Researcher: How does a nanobody grip a patch where greasy side chains lie among charged ones, covering the former without stranding the latter? The target is a transposase IS111A/IS1328/IS1533 N-terminal domain-containing protein from Campylobacteraceae, possibly just one domain of it.

Target sequence: MDEILLKNSIILKKSQSVNLNELFKTRSYSCMLGVDLSSKNVIVFYRDAKSRFISKDALRLEEMSKVVIKQSGRVVKEKLFFYNSEICSKALNLLKQSGWKCFFVM

Starting nanobody: QVQLQESGGGLVQPGGSLRLSCAASGTIISENPFGWYRQAPGKERELVASIFISGDTDYAESVEGRFTISRDNVKNTLYLQMNSLKPEDTAMYYCRDLYTGSWGQGTQVTVSS

This is the structural model for those sequences.
């Protein structure tokens, strides 16, 4: 995860992994909470799956992020999503409308 | 304040079935993700099944195909239908509002011959 953040000009002063499996049964996602150089709280999701990301996946990502943010007690200012699959344009628009910054990675 | 009350546990023979219920107040079952957890003696509490706001569900590998999580939004109640029960399913079962982190009191399920 650190390399993909750096390649996209994202630097976190502090970060910690979130154990998503304590809350959700997912094999495709990893999650991190962190603080950027402007001292803003950031949540990062990485989806490692080759299946096409569709609107249902966008709704599920948003729901997972709300739970993680709520339980963290943080006021999160930035939501970052990294993916390595094809993505449906409707799904991408849903994420952007919900305040996500989305990054395709190889 | 969130209150969750489980019921429906008991003693059952291997291969049998039980349906657990979790009555909720102070939270709305259809507006938050919910989960069923279990804890066997001497083991960590583990997630068994979860249901998202959309109605999508996830299951632990050990129970997939045998257990079904569901909800009744009118009764504000979460369910766990447990079929083909095995001795290793013996545990205290808890419901949890995943958004608030609130736990129920638990209901005991014992599977023994």
């Amino acid at each position: 995860m650190d390399e993909i953040l750096l390649k996209n000009s994202i630097i976190l002063k502090k970060s910690q992994s979130v154990n998503l499996n304590e809350l959700f049964k997912t094999r495709s996602y990893s999650c991190m909470l962190g603080v950027d150089l402007s001292s803003k709280n950031v949540i990062v999701f990485y989806r490692d799956a080759k299946s096409r990301f569709i609107s249902k996946d966008a709704l599920r990502l948003e729901e997972m992020s709300k739970v993680v943010i709520k339980q963290s007690g943080r006021v999160v200012k930035e939501k970052l999503f990294f993916y390595n699959s094809e993505i449906c344009s409707k799904a991408l628009n849903l994420l952007k409308q919900s305040g996500w910054k989305c990054f395709f990675v190889m | 304040q969130v209150q969750l009350q489980e019921s429906g546990g008991g003693l059952v023979q291997p291969g049998g079935s039980l349906r657990l219920s979790c009555a909720a107040s102070g939270t709305i079952i259809s507006e938050n993700p919910f989960g069923w957890y279990r804890q066997a003696p001497g083991k960590e509490r583990e997630l068994v099944a979860s249901i998202f706001i959309s109605g999508d569900t996830d299951y632990a590998e050990s129970v997939e195909g045998r257990f079904t999580i569901s909800r009744d939004n009118v009764k504000n109640t979460l369910y766990l239908q447990m079929n083909s029960l095995k001795p290793e399913d013996t545990a205290m079962y808890y419901c949890r509002d995943l958004y608030t982190g609130s736990w129920g009191q638990g209901t005991q399920v014992t599977v023994s011959s």

Modeller: The target's site combines helical residues, including L23, R60, E63, V67 and Q71, with loop residues F24 and K25. All structures and binding effects here come from computation, not measurement. Numbering is sequential along each chain rather than by an antibody scheme. Every mutation is in the nanobody, and each mutant is made from and compared with the running best, which changes only when beaten.

Researcher: What does F52W do in CDR2?

Modeller: Predicted binding is about unchanged. F52 rests against the target's F24, R60 and E63, and tryptophan also reaches M64. Meanwhile, the salt bridge to the target's R60 passes from the nanobody's D58 to its D56. The larger ring fits without a clear benefit, so phenylalanine stays.

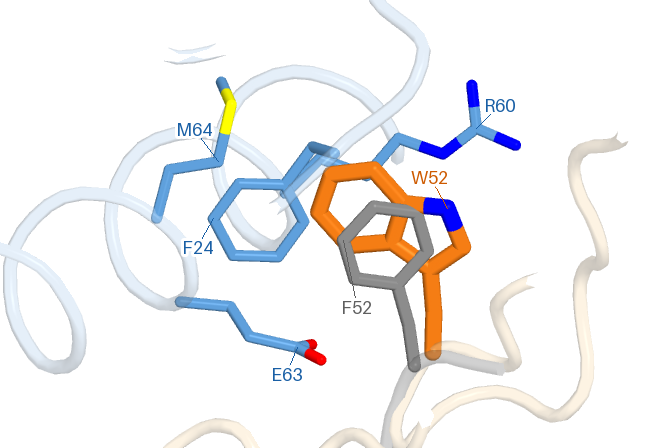
F52W beside F24, R60, E63 and M64, with the old side chain gray, the new one orange and target residues blue. The close-ups each come from a single predicted structure, whose polar contacts are dashed; a bond that most other predictions lack is treated as absent in the text.

Researcher: And D58W, also in CDR2?

Modeller: That is a large predicted loss. D58 lies against the target's K25 and forms a salt bridge with R60, whereas the mutant has no reliable placement. A bulky, neutral ring probably suits these positive neighbours poorly.

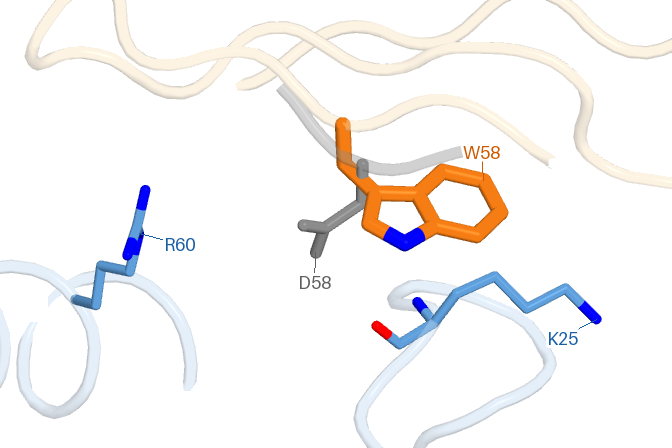
D58W with the target's K25 and R60.

Researcher: What about F52R with L98M in CDR3?

Modeller: The pair is far less likely to bind, by the model, and the docking becomes uncertain. Arginine would put positive charge near the target's R60, while methionine replaces a leucine that touches L23. Either could be responsible.

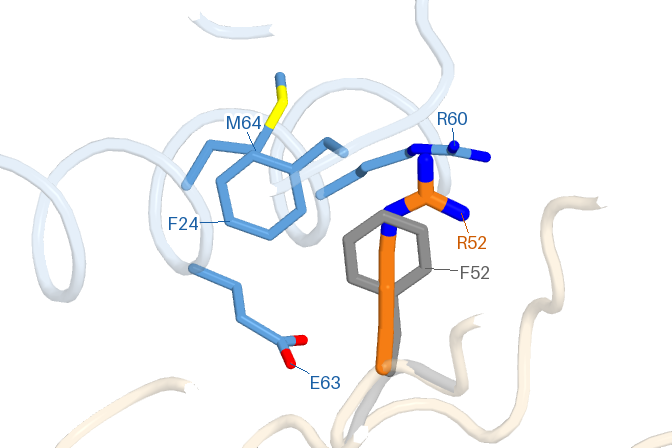
F52R laid onto the earlier pose, with the target's F24, R60, E63 and M64.

Researcher: How does P33Y in CDR1 fare with L98T?

Modeller: It is a predicted gain and becomes the running best. Proline touches only the target's V67; tyrosine keeps that contact, adds F24 and hydrogen-bonds to the L23 backbone. T98 preserves leucine's contact with L23 and its backbone hydrogen bond to Q71. The new contacts point to tyrosine, though the mutations come together.

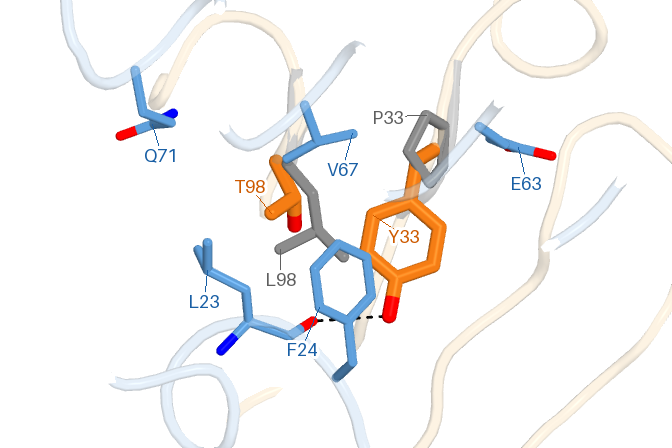
P33Y and L98T with the target's L23, F24, E63, V67 and Q71.

Researcher: What happens with R96H in CDR3?

Modeller: It is a much poorer predicted binder, with no dependable pose. R96 only brushes the target's E22, L23 and Q71, so direct contacts hardly explain this. Its long, charged side chain may complement E22 or support CDR3.

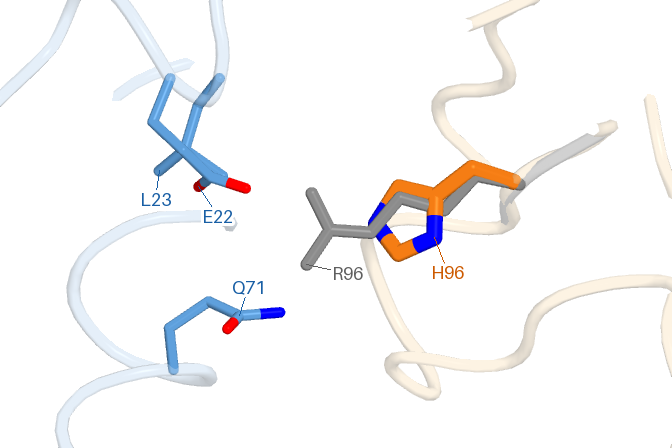
R96H laid onto the earlier pose, with the target's E22, L23 and Q71.

Researcher: And Y33F?

Modeller: The predicted loss is large, and the complex becomes uncertain. Phenylalanine keeps the ring but lacks the hydroxyl that bonds to the target's L23 backbone. That suggests a ring here needs its polar anchor.

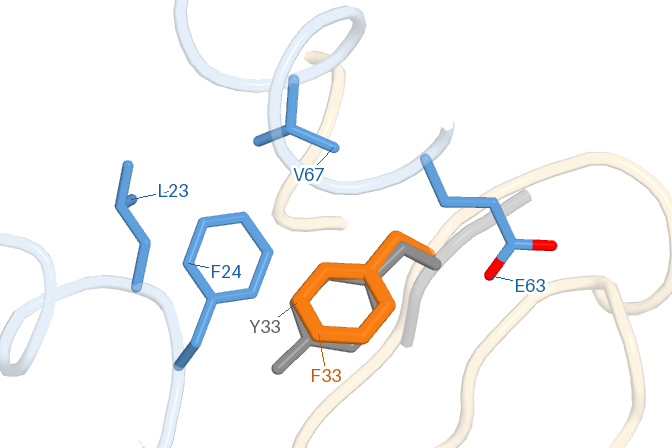
Y33F with the target's L23, F24, E63 and V67.

Researcher: How about F52L?

Modeller: Far inferior by the score, it has no convincing placement. Leucine is still hydrophobic, but presumably cannot match the flat surface that phenylalanine offers the target's F24, R60 and E63.

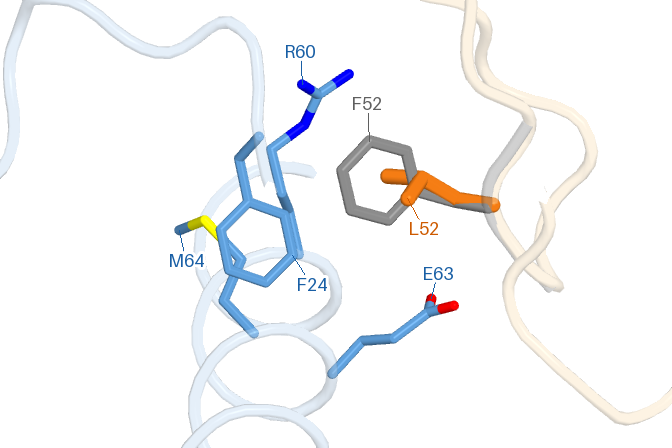
F52L laid onto the earlier pose, with the target's F24, R60, E63 and M64.

Researcher: What does Y33S give?

Modeller: A much poorer predicted binder. Serine hydrogen-bonds to the target's E63 but gives up the L23 bond and the packing against F24 and V67. New contacts elsewhere, including a bond from the nanobody's S50 to the target's K25 backbone, do not compensate. The hydroxyl apparently needs the ring's reach and bulk.

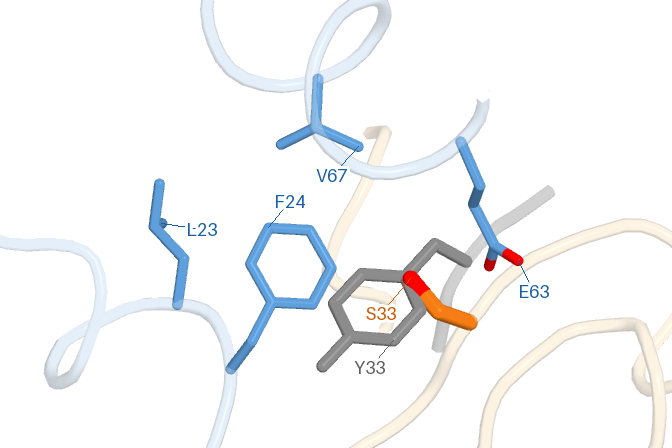
Y33S with the target's L23, F24, E63 and V67.

Researcher: And I53L in CDR2?

Modeller: It is far less likely to bind, by the model. Both residues touch the target's E63 and bond to it through their backbone, so the contacts leave this unexplained. Isoleucine's branch close to the backbone may help shape the loop.

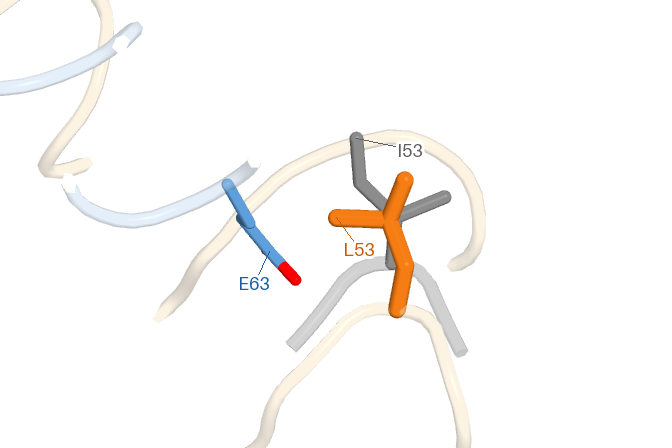
I53L with the target's E63.

Researcher: What does F52W do now that Y33 and T98 are present?

Modeller: Here it is a predicted loss. Tryptophan again adds the target's M64, but the nanobody's Y33 loses contact with V67. The two large rings may compete for room, which would explain why the same mutation is neutral alongside proline.

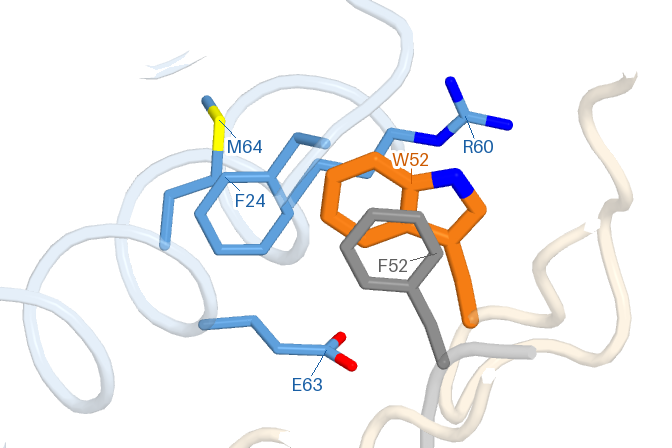
F52W with the target's F24, R60, E63 and M64.

Researcher: What about F52I with Y99F in CDR3?

Modeller: The mutant is far inferior by the score and lacks a trustworthy pose. It removes the ring facing the target's F24 and the hydroxyl of a tyrosine lying along K66, V67 and K70. F52L makes position 52 the suspect, but Y99F is not isolated.

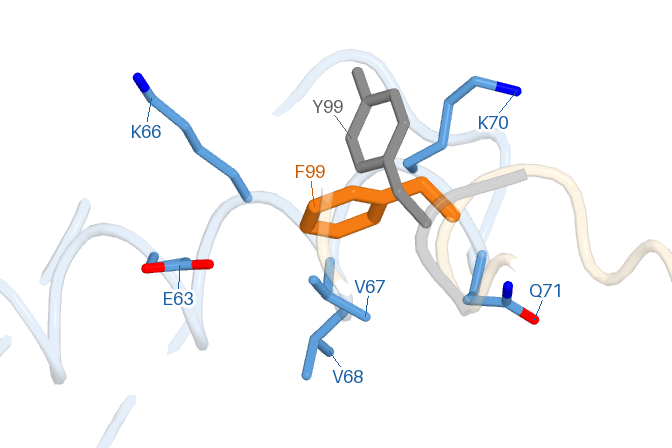
Y99F laid onto the earlier pose, with the target's E63, K66, V67, V68, K70 and Q71.

Researcher: How do I29V and F34M in CDR1 fare?

Modeller: They make a better predicted binder, and both join the running best. Neither position steadily touches the target, before or after. A salt bridge seen in the starting design, from framework E61 to the target's R27, reappears. Altered packing within the nanobody might adjust the fit, but neither mutation can be credited alone.

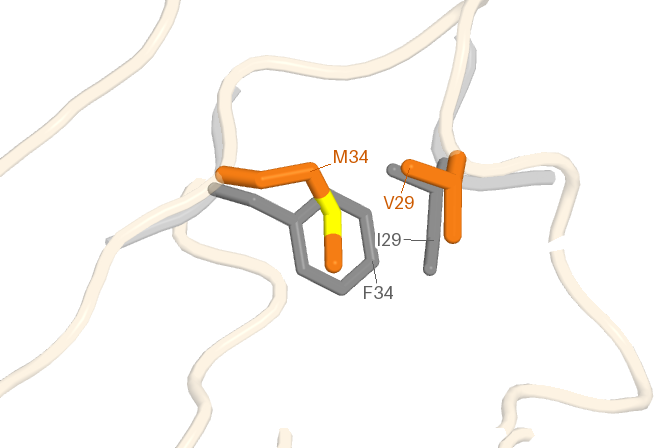
I29V and F34M, with no target residue close enough to be drawn.

Researcher: And T98I?

Modeller: The prediction is essentially level, so threonine remains. Isoleucine keeps the backbone bond to the target's Q71 and touches L23, which threonine no longer does in the running best. However, the nanobody's R96 loses a salt bridge with the target's E22, perhaps cancelling any benefit.

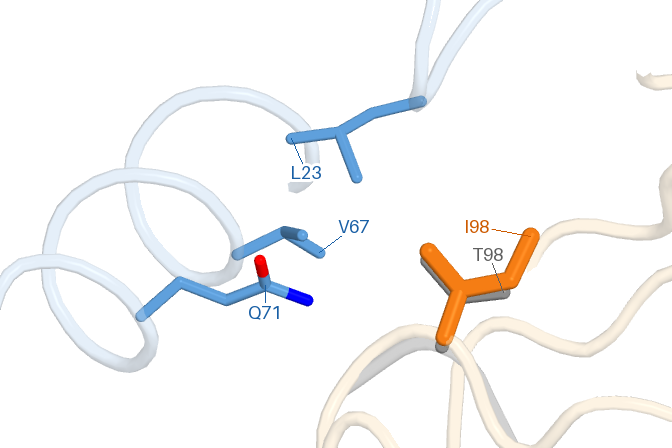
T98I with the target's L23, V67 and Q71.

Researcher: What happens with I53T?

Modeller: This mutant is more likely to bind, by the model, and becomes the running best. Threonine keeps the packing and backbone bond to the target's E63 and adds a side-chain hydrogen bond to it. It branches like isoleucine but offers the carboxylate a hydroxyl, a plausible reason for the gain.

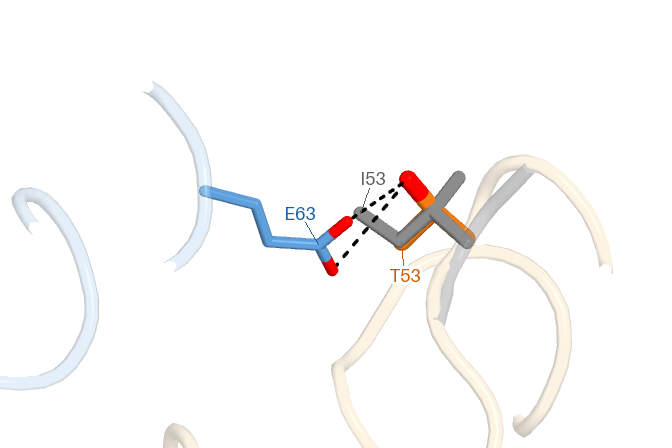
I53T with the target's E63.

Researcher: What about Y33H with T98Y?

Modeller: Together they bring a large predicted loss. H33 bonds to the target's E63 but lets go of L23 and V67. Y98 takes over both, including the bond to the L23 backbone, yet drops the bond to Q71. The nanobody's Y99 also leaves the target's K66 and V67. Supplying Y33's contacts from CDR3 seems to disturb that loop's own grip.

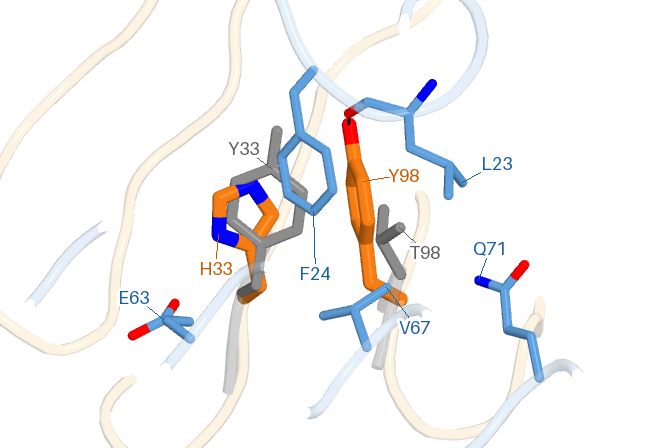
Y33H and T98Y with the target's L23, F24, E63, V67 and Q71.

Researcher: And R96K with Y99V?

Modeller: That is a far poorer predicted binder. Valine only grazes the target's K70, where tyrosine spans K66, V67 and K70. Lysine keeps the charge but no longer brushes E22, and the nanobody's T98 loses its bond to Q71. The missing ring is a likely cause, though lysine may contribute.

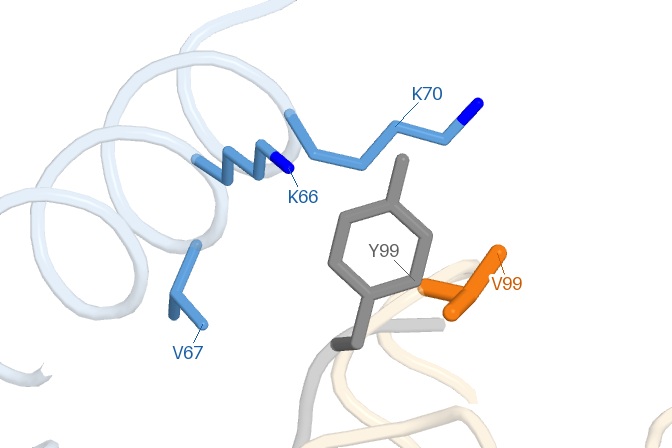
Y99V with the target's K66, V67 and K70.

Researcher: How does F52N fare?

Modeller: It is much less likely to bind, by the model, and finds no reliable placement. In the running best, F52 covers the target's F24, R60, E63 and M64. A small polar amide probably leaves much of that surface unfilled.

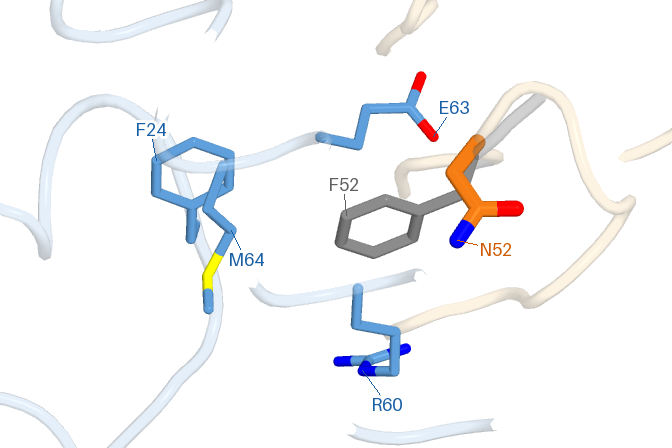
F52N laid onto the earlier pose, with the target's F24, R60, E63 and M64.

Researcher: What about Y33I with T100D in CDR3?

Modeller: The result is a large predicted loss with uncertain docking. Isoleucine cannot supply tyrosine's bond to the target's L23 backbone. T100 only skims the target's K70, and any attraction aspartate might offer that lysine does not rescue the pair.

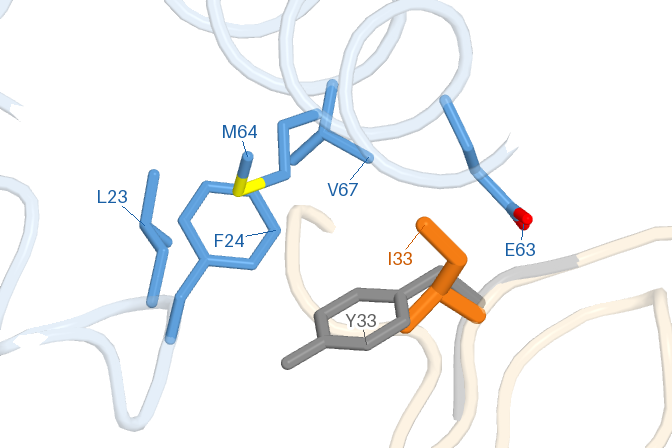
Y33I laid onto the earlier pose, with the target's L23, F24, E63, M64 and V67.

Researcher: And T53H with R96L?

Modeller: This pair is far inferior by the score, with no credible pose. Histidine replaces the compact threonine bonded to the target's E63, and leucine removes the positive charge near E22. Their effects cannot be separated.

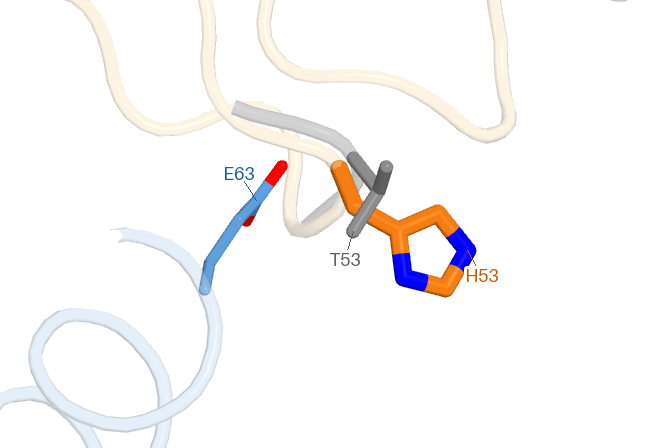
T53H with the target's E63.

Researcher: Which design is best overall?

Modeller: The one carrying I29V, P33Y, F34M, I53T and L98T. It is a far better predicted binder than the start, and its interface is modelled with confidence.

Final nanobody: QVQLQESGGGLVQPGGSLRLSCAASGTIVSENYMGWYRQAPGKERELVASIFTSGDTDYAESVEGRFTISRDNVKNTLYLQMNSLKPEDTAMYYCRDTYTGSWGQGTQVTVSS

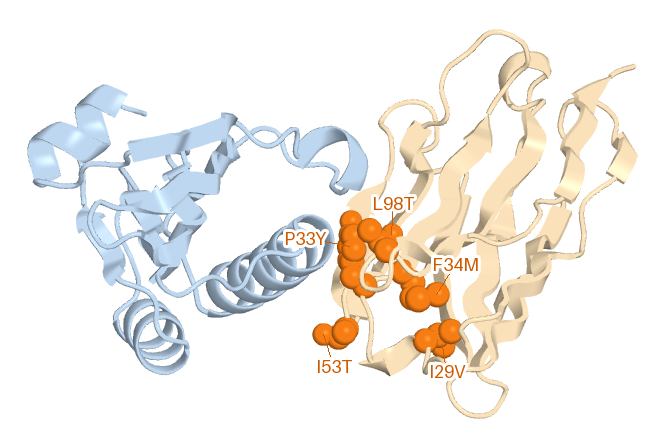
The whole final complex, with the target pale blue, the binder pale orange and side chains that differ from the start as orange spheres.

Researcher: What does this target want from a binder?

Modeller: The predictions favor two aromatic side chains around the target's F24: tyrosine at nanobody position 33, whose hydroxyl reaches the L23 backbone, and phenylalanine at 52. They favor threonine at 53 to bond with the target's E63, and aspartate at 58 to pair with R60.

In CDR3, they favor keeping arginine at 96 and tyrosine at 99, which lies along the target's K66, V67 and K70, although position 99 is never changed alone. Position 98 accepts threonine or isoleucine, each bonding to the target's Q71 through its backbone. The framework's Y37 and L47 also meet the target but are untested, while V29 and M34 seem to help indirectly as a pair.

The predictions disfavor removing either the ring or the hydroxyl of Y33, a non-aromatic residue at 52, and tryptophan there alongside Y33. They also count against leucine at 53, tryptophan at 58 and histidine at 96.